The target is a bacterial translation elongation factor-like protein, possibly a single domain of it, with the sequence: MEIKVGTISHTYEKIGVAVVELIESLRVGDLIHISGHRSDLTQRVDSMQLEHQHVQAADRGQSVGLKVSGEVREHDIVYKIIEED

The starting design is a minibinder of 92 residues: MTEEEAERRSEEIVRRADRLAERYLEKIRGQRSERVFLELLEEFRRKASPLIEELARTMLERGFDPEEIRDMSLTQMNFYLHDLEEEFERSQ

Structure prediction before any mutation:
């Protein structure tokens, strides 16, 4: 099951970082799927930065920087992949 | 300098910074001493800062927004430092 957790608002392509505006919570270790017109990337959240400080979790309304392992673009949708019990 | 040459220069700087970080990950792997870890972390910071600054200058010359460059540079360093910290934690 996938739920939308946010949208990419900006990228730092040179260092492989995407800034995500969250509408749902996200935690280090979550499995995410980033999908867009030219993007289809699935990865774990290895680390997150909120205001240049590392955090283990972030909530709706916050903007977080994520390392991404592939090409992503502004306006791509970020989904969290949730396995049901 | 052509746009292609400027792009290639930027990619080389990033590769150098990434390889520097890889070297310090290897030095930290298996390290149990916090004192030695902190010395290695400071050493990395000293060596990485000029590379990140060089990338920033290259991007400034290419007309990128200075505020965006500053944010990217801080983000880059913080991810490197976090990676090294996590490697130390894994070694405990």
């Amino acid at each position: 099951m996938e739920i939308k957790v946010g949208t990419i608002s900006h990228t730092y392509e040179k260092i492989g970082v995407a800034v995500v505006e969250l509408i749902e919570s996200l935690r280090v270790g979550d499995l995410i799927h980033i999908s867009g017109h030219r993007s289809d990337l699935t990865q774990r959240v290895d680390s997150m930065q909120l205001e240049h400080q590392h955090v283990q979790a972030a909530d709706r309304g916050q903007s977080v920087g994520l390392k991404v392992s592939g090409e992503v673009r502004e306006h791509d949708i970020v989904y969290k992949i949730i396995e049901e019990d | 300098m052509t746009e292609e040459e400027a792009e290639r220069r930027s990619e080389e700087i990033v590769r150098r910074a990434d390889r520097l970080a890889e070297r310090y990950l290897e030095k930290i792997r298996g390290q149990r001493s916090e004192r030695v870890f902190l010395e290695l972390l400071e050493e990395f910071r000293r060596k990485a800062s000029p590379l990140i600054e060089e990338l920033a200058r290259t991007m400034l010359e290419r007309g990128f927004d200075p505020e965006e460059i500053r944010d990217m540079s801080l983000t880059q360093m913080n991810f490197y430092l976090h990676d090294l910290e996590e490697e130390f934690e894994r070694s405990q």

The site combines strand residues of the target (H10, Y12, V17, K67) with loop residues (K14, I15, S47, Q49, H52, H54). The binder lays its third helix across this surface, while its first two helices approach the target's K14. All structures here are predicted, and every verdict on binding is computed from their interfaces rather than measured. Each mutant carries substitutions in the binder and is compared with the current lead, initially the starting design.

## Mutant 1: positions 55, 68, 76 and 79

With L55->I, E68->F, Q76->A and F79->Y, computed binding goes down sharply. In the current lead, E68 hydrogen-bonds to the target's H10, Q76 rests against its I15, and F79 lies among its V17, S47, Q49, H54, L66 and K67. Phenylalanine cannot keep that hydrogen bond, and alanine has less reach. The mutant cannot be placed reliably, however, so the cause remains open.

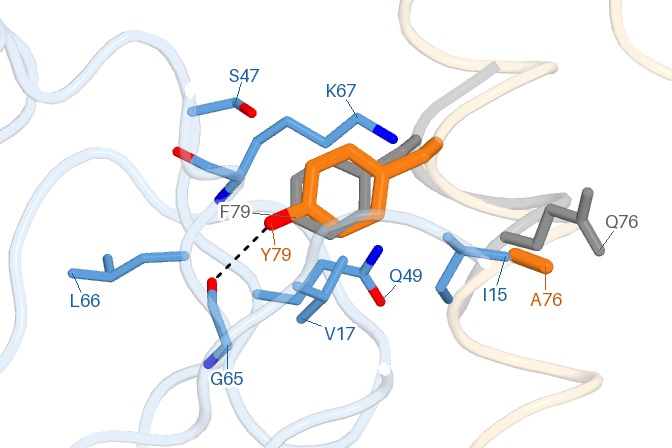
F79->Y and Q76->A near the target's I15, V17, Q49 and K67, with old side chains in gray, new ones in orange and target residues in blue. The close-ups each come from a single predicted structure, whose polar contacts are dashed; the description keeps to bonds found in a majority of the models.

## Mutant 2: positions 32, 47, 72 and 78

The combination R32->P, K47->E, M72->L and N78->G ranks lower. Binder positions 32 and 47 have no steady contact, whereas M72 touches the target's Y12 and I15, and N78 hydrogen-bonds to the backbone of its H52. Branched leucine may fit differently from flexible methionine, but no dependable pose emerges and no substitution is isolated.

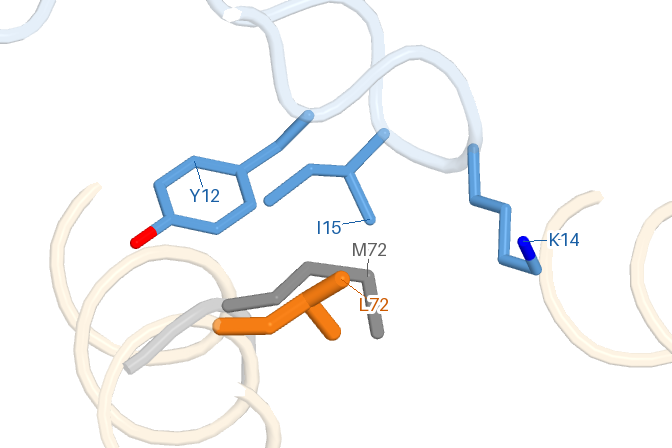
M72->L beside the target's Y12, K14 and I15.

## Mutant 3: position 75

T75->I is predicted to improve binding, and the mutant becomes the current lead. Threonine touches the target's I15 and V17, with a backbone hydrogen bond to its Q49. Isoleucine keeps these and also reaches the target's Y12. A larger, wholly nonpolar side chain probably suits this hydrophobic patch, enough to outweigh the lost hydrogen bond between the binder's D71 and that tyrosine.

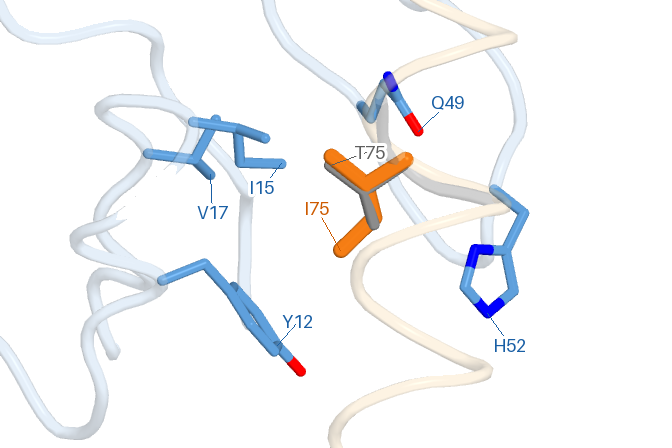
T75->I among the target's Y12, I15, V17 and Q49.

## Mutant 4: position 75

Computed binding goes down with I75->V. Valine retains the contacts with the target's I15, V17 and Q49 but, being a carbon shorter, misses Y12. Like threonine, which it resembles in shape, it falls short of the ring, suggesting that reach matters as well as hydrophobicity.

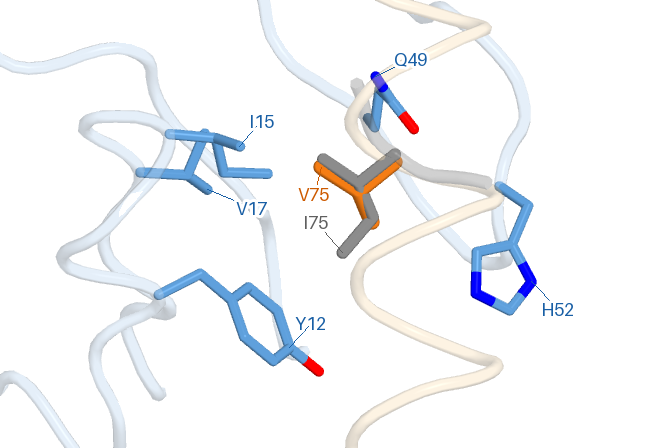
I75->V with the target's Y12, I15 and V17.

## Mutant 5: positions 58, 75, 76 and 81

Together, T58->S, I75->T, Q76->M and L81->G are predicted to destabilize the complex greatly. The binding arrangement becomes uncertain. Threonine restores the starting residue, which did not reach the target's Y12, but the starting design could still be placed, so the other substitutions probably contribute. The binder's L81 has no steady target contact, yet glycine there could weaken the third helix.

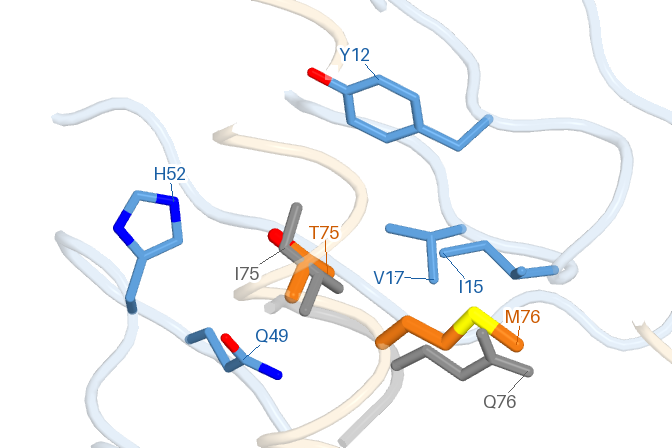
I75->T and Q76->M near the target's Y12, I15 and V17.

## Mutant 6: positions 55, 75, 76 and 78

A mutant carrying L55->I, I75->N, Q76->M and N78->E ranks far lower. Asparagine offers a polar amide to the hydrophobic patch that I75 covers, and glutamate lacks the donor group with which N78 can bond to the target's H52 backbone. Either could be costly, though there is no trustworthy pose to check.

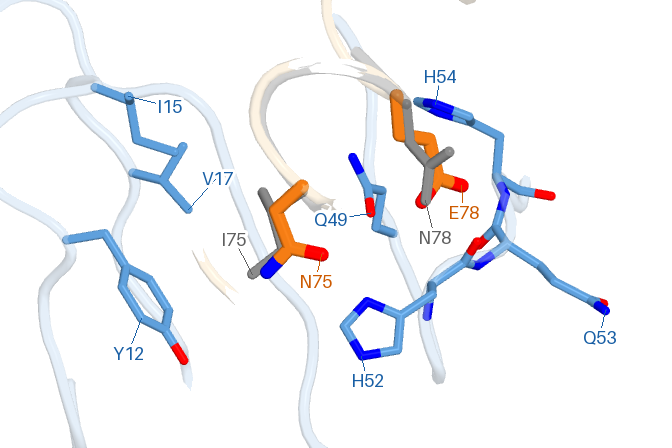
I75->N and N78->E, overlaid on the current lead's pose, near the target's Y12, V17, Q49 and H52.

## Mutant 7: positions 55, 74, 75 and 79

L55->F, L74->M, I75->E and F79->Y are predicted to impair binding severely. The binder's L74 normally leans on the target's H52, and F79 is already closely surrounded. Burying glutamate's charge against the target's I15 and V17 is a plausible penalty, but the complex is too poorly defined to apportion blame.

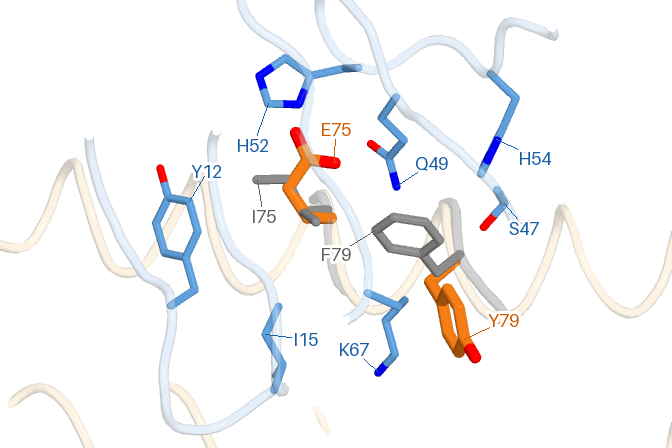
F79->Y and I75->E, superimposed on the current lead's pose, beside the target's Y12, I15, Q49 and K67.

## Mutant 8: positions 7 and 68

For E7->R with E68->Q, computed binding drops steeply. The binder's E7 forms a salt bridge with the target's K14, and arginine would turn that attraction into repulsion. Glutamine also removes the charge from E68, which hydrogen-bonds to the target's H10. The prediction settles on no clear pose, and the two effects cannot be separated.

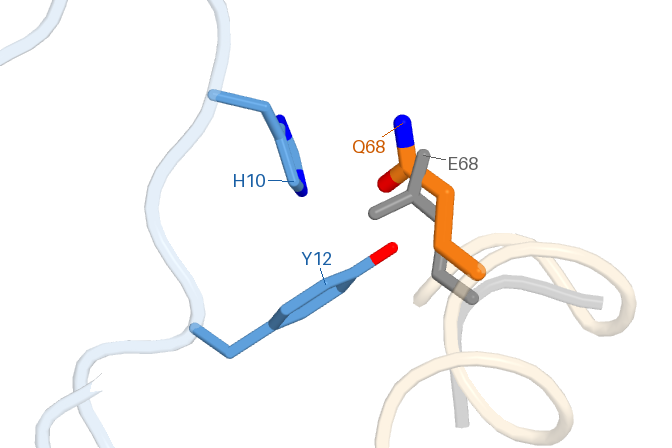
E68->Q next to the target's H10 and Y12.

## Mutant 9: positions 79 and 82

The pair F79->E and H82->D ranks far below the current lead. Both original rings touch the target's H54, and their replacements bring negative charge to a surface near its D46. Repulsion or the cost of burying carboxylates may be responsible, although the mutant finds no convincing placement.

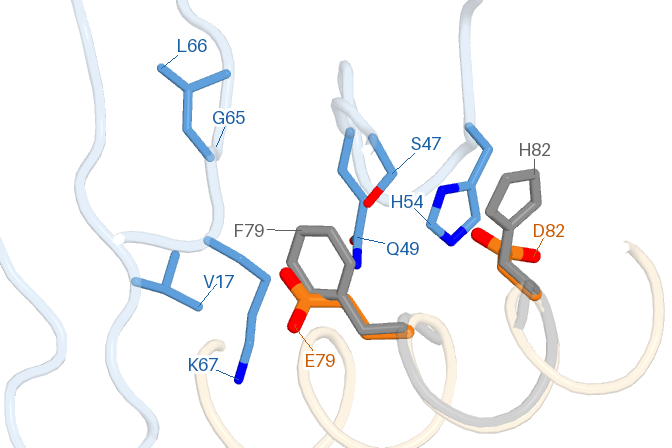
F79->E and H82->D, mapped onto the current lead's pose, near the target's S47, Q49, H54 and K67.

## Mutant 10: positions 79 and 89

F79->N with E89->R is predicted to stabilize the complex, and both are carried forward. Asparagine gives up phenylalanine's contacts with the target's V17, S47 and L66, but hydrogen-bonds to its Q49 and H54 and still touches K67. A small neutral amide seems well matched to these polar neighbours.

Elsewhere, the binder's I75 now also lies against the target's Q49 and its V14 meets the target's K14, while its D83 comes close to the like-charged D46. Position 89 makes no steady contact before or after, so N79 is the likelier cause, though it is not tested alone.

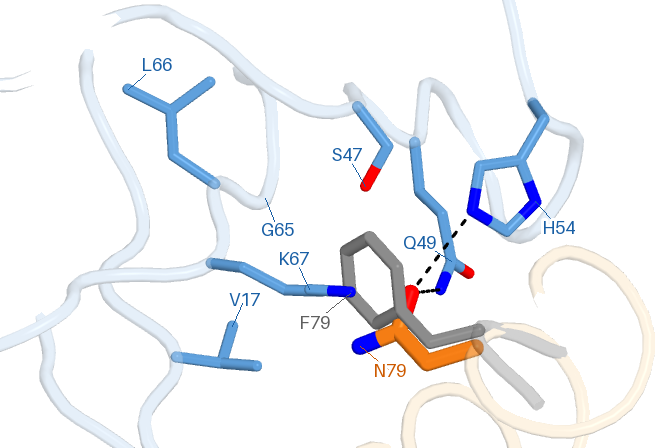
F79->N among the target's V17, Q49, H54 and K67.

## Mutant 11: positions 72, 78, 79 and 82

Introducing M72->L, N78->G, N79->F and H82->W sends computed binding far down. The side chains through which the binder's N78 and N79 bond to the target's Q49, H52 and H54 are removed, and bulky tryptophan replaces the histidine beside H54. Lost polar contacts and crowding are both possible, but neither can be confirmed without a reliable pose.

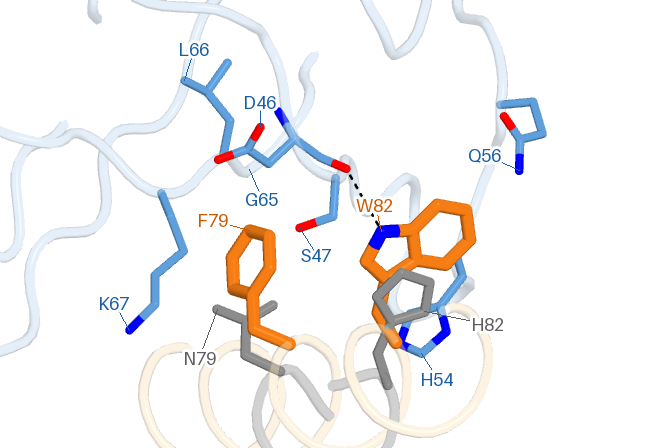
N79->F and H82->W near the target's D46, S47, H54 and K67.

## Mutant 12: position 75

I75->Q alone is predicted to impair binding severely. Isoleucine lies against the target's Y12, I15, V17 and Q49, whereas the glutamine mutant has no well-defined position on the target. Glutamine has ample length, so its polar tip or unbranched shape is the probable mismatch, consistent with the mutants carrying asparagine or glutamate here.

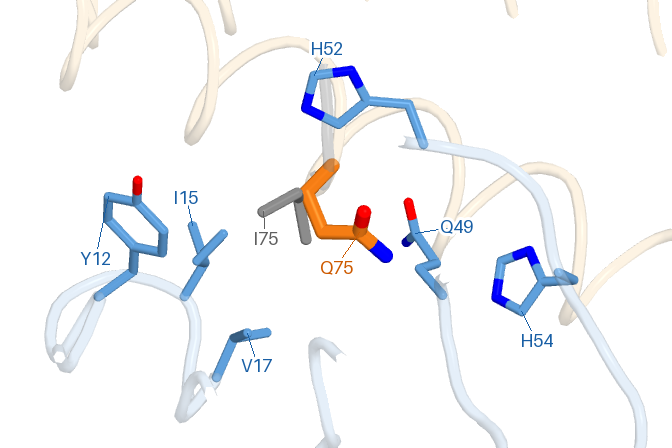
I75->Q, overlaid on the current lead's pose, with the target's Y12, I15, V17 and Q49.

## Mutant 13: positions 72, 78, 79 and 82

The set M72->I, N78->G, N79->F and H82->F ranks far lower. As in mutant 11, both asparagines go, the methionine against the target's Y12 and I15 becomes branched, and a nonpolar ring faces its H54. The pose is again unresolved, and the similar outcome does not reveal which shared feature matters.

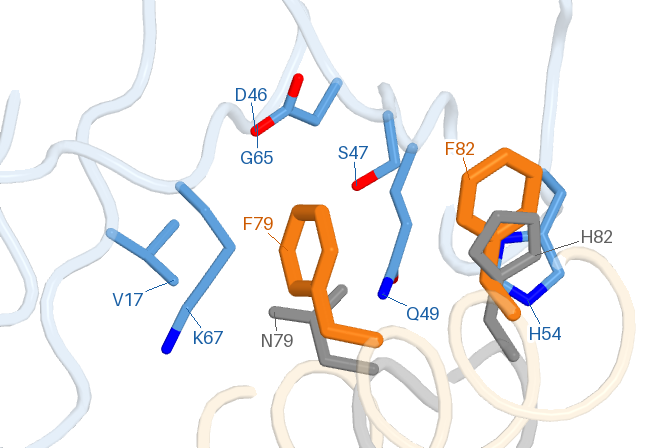
N79->F and H82->F beside the target's S47, Q49, H54 and K67.

## Mutant 14: position 68

By itself, E68->W is predicted to destabilize the complex strongly. The glutamate only grazes the target's H10 and Y12 in the current lead, so lost contacts hardly explain the result. A large indole may not fit here, or the negative charge may matter, but the mutant yields no credible pose.

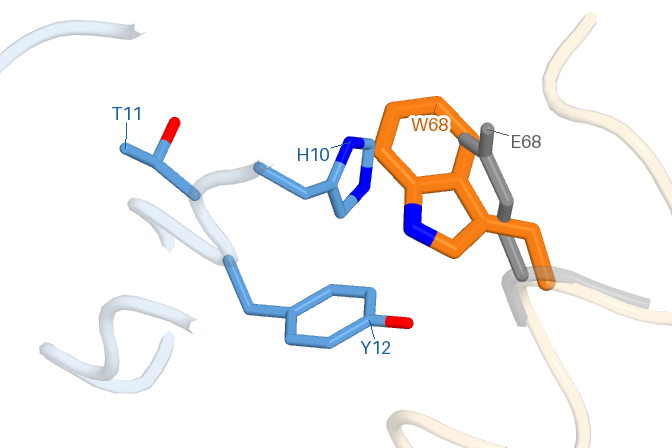
E68->W, placed on the current lead's pose, near the target's H10, T11 and Y12.

## Mutant 15: positions 71, 75, 82 and 83

Computed binding falls a long way with D71->T, I75->A, H82->Q and D83->E. In the current lead, D71 hydrogen-bonds to the target's Y12 and H52, H82 touches its H54, and D83 forms a salt bridge with its K67. Alanine would leave much of the hydrophobic patch uncovered, extending the trend seen with valine, although this mutant's placement is uncertain and the other substitutions may contribute.

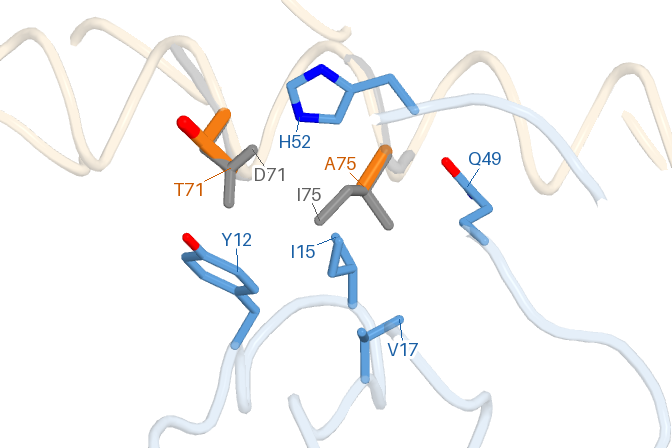
I75->A and D71->T, superimposed on the current lead's pose, by the target's Y12, I15, V17 and H52.

## Mutant 16: positions 7, 62, 74 and 78

E7->D, R62->Q, L74->I and N78->G together are predicted to improve binding, and all are kept. Aspartate preserves the salt bridge with the target's K14, while glutamine removes a positive charge near that lysine. The binder's M59 and F64 now close against the lysine as V14 leaves it, and E68 settles on the target's Y12. I74 keeps leucine's contact with the target's H52.

Glycine forfeits the hydrogen bonds from N78 to the target's Q49 and H52, D71 loses its bond to H52, and I75 draws back from the Q49 side chain. Relief of repulsion near K14 may outweigh these losses, but no substitution is isolated. N78->G also occurs in three mutants that rank lower, so it is evidently tolerated in this context without being shown to help.

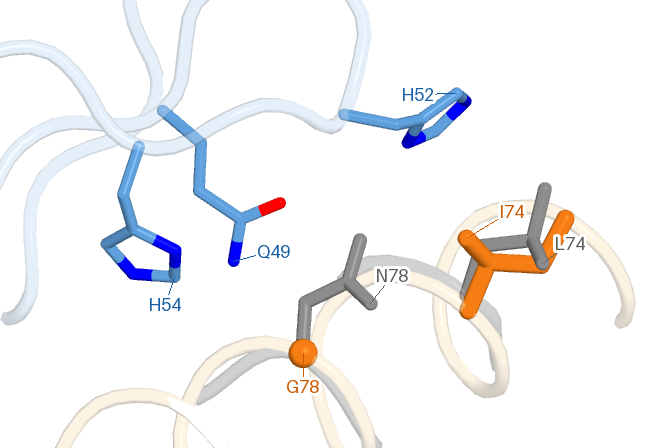
N78->G and L74->I near the target's Q49, H52 and H54.

## What the target asks of a binder

Mutant 16 is the best design overall, ranking far above the start with a confidently predicted interface. It carries E7->D, R62->Q, L74->I, T75->I, N78->G, F79->N and E89->R.

Its sequence is: MTEEEADRRSEEIVRRADRLAERYLEKIRGQRSERVFLELLEEFRRKASPLIEELARTMLEQGFDPEEIRDMSIIQMGNYLHDLEEEFRRSQ

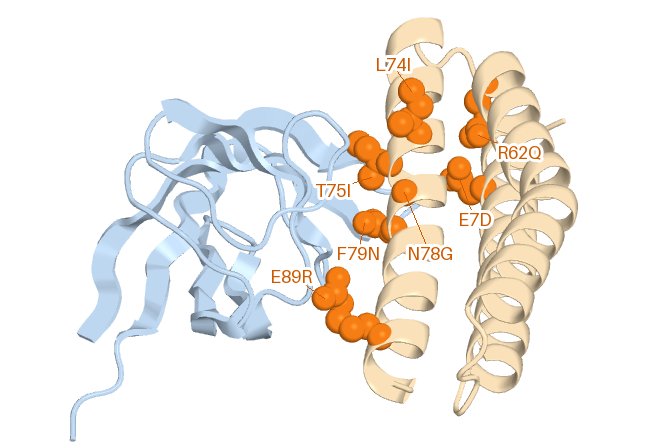
The final complex, with the target in pale blue, the binder in pale orange and side chains that differ from the start as orange spheres.

The predictions favor an interface carried by the binder's third helix. The clearest preference is at position 75, for a nonpolar side chain long enough to span the target's Y12, I15 and V17: isoleucine outranks threonine, valine and glutamine. Around it, the binder's E68, D71, M72, I74 and Q76 cover the target's Y12, I15 and H52, though their individual worth is less certain.

At binder position 79, the evidence points to a small neutral amide that bonds to the target's Q49 and H54, with H82 alongside and D83 pairing with the target's K67. Near the target's K14, the favored design has an acid at position 7, a neutral residue at 62, and nonpolar support from M59 and F64.

The predictions argue against short or polar residues at binder position 75 and against tryptophan at 68. More tentatively, since these come from combined substitutions, they disfavor positive charge facing the target's K14, acids at both 79 and 82, and nonpolar aromatic rings at both of those positions.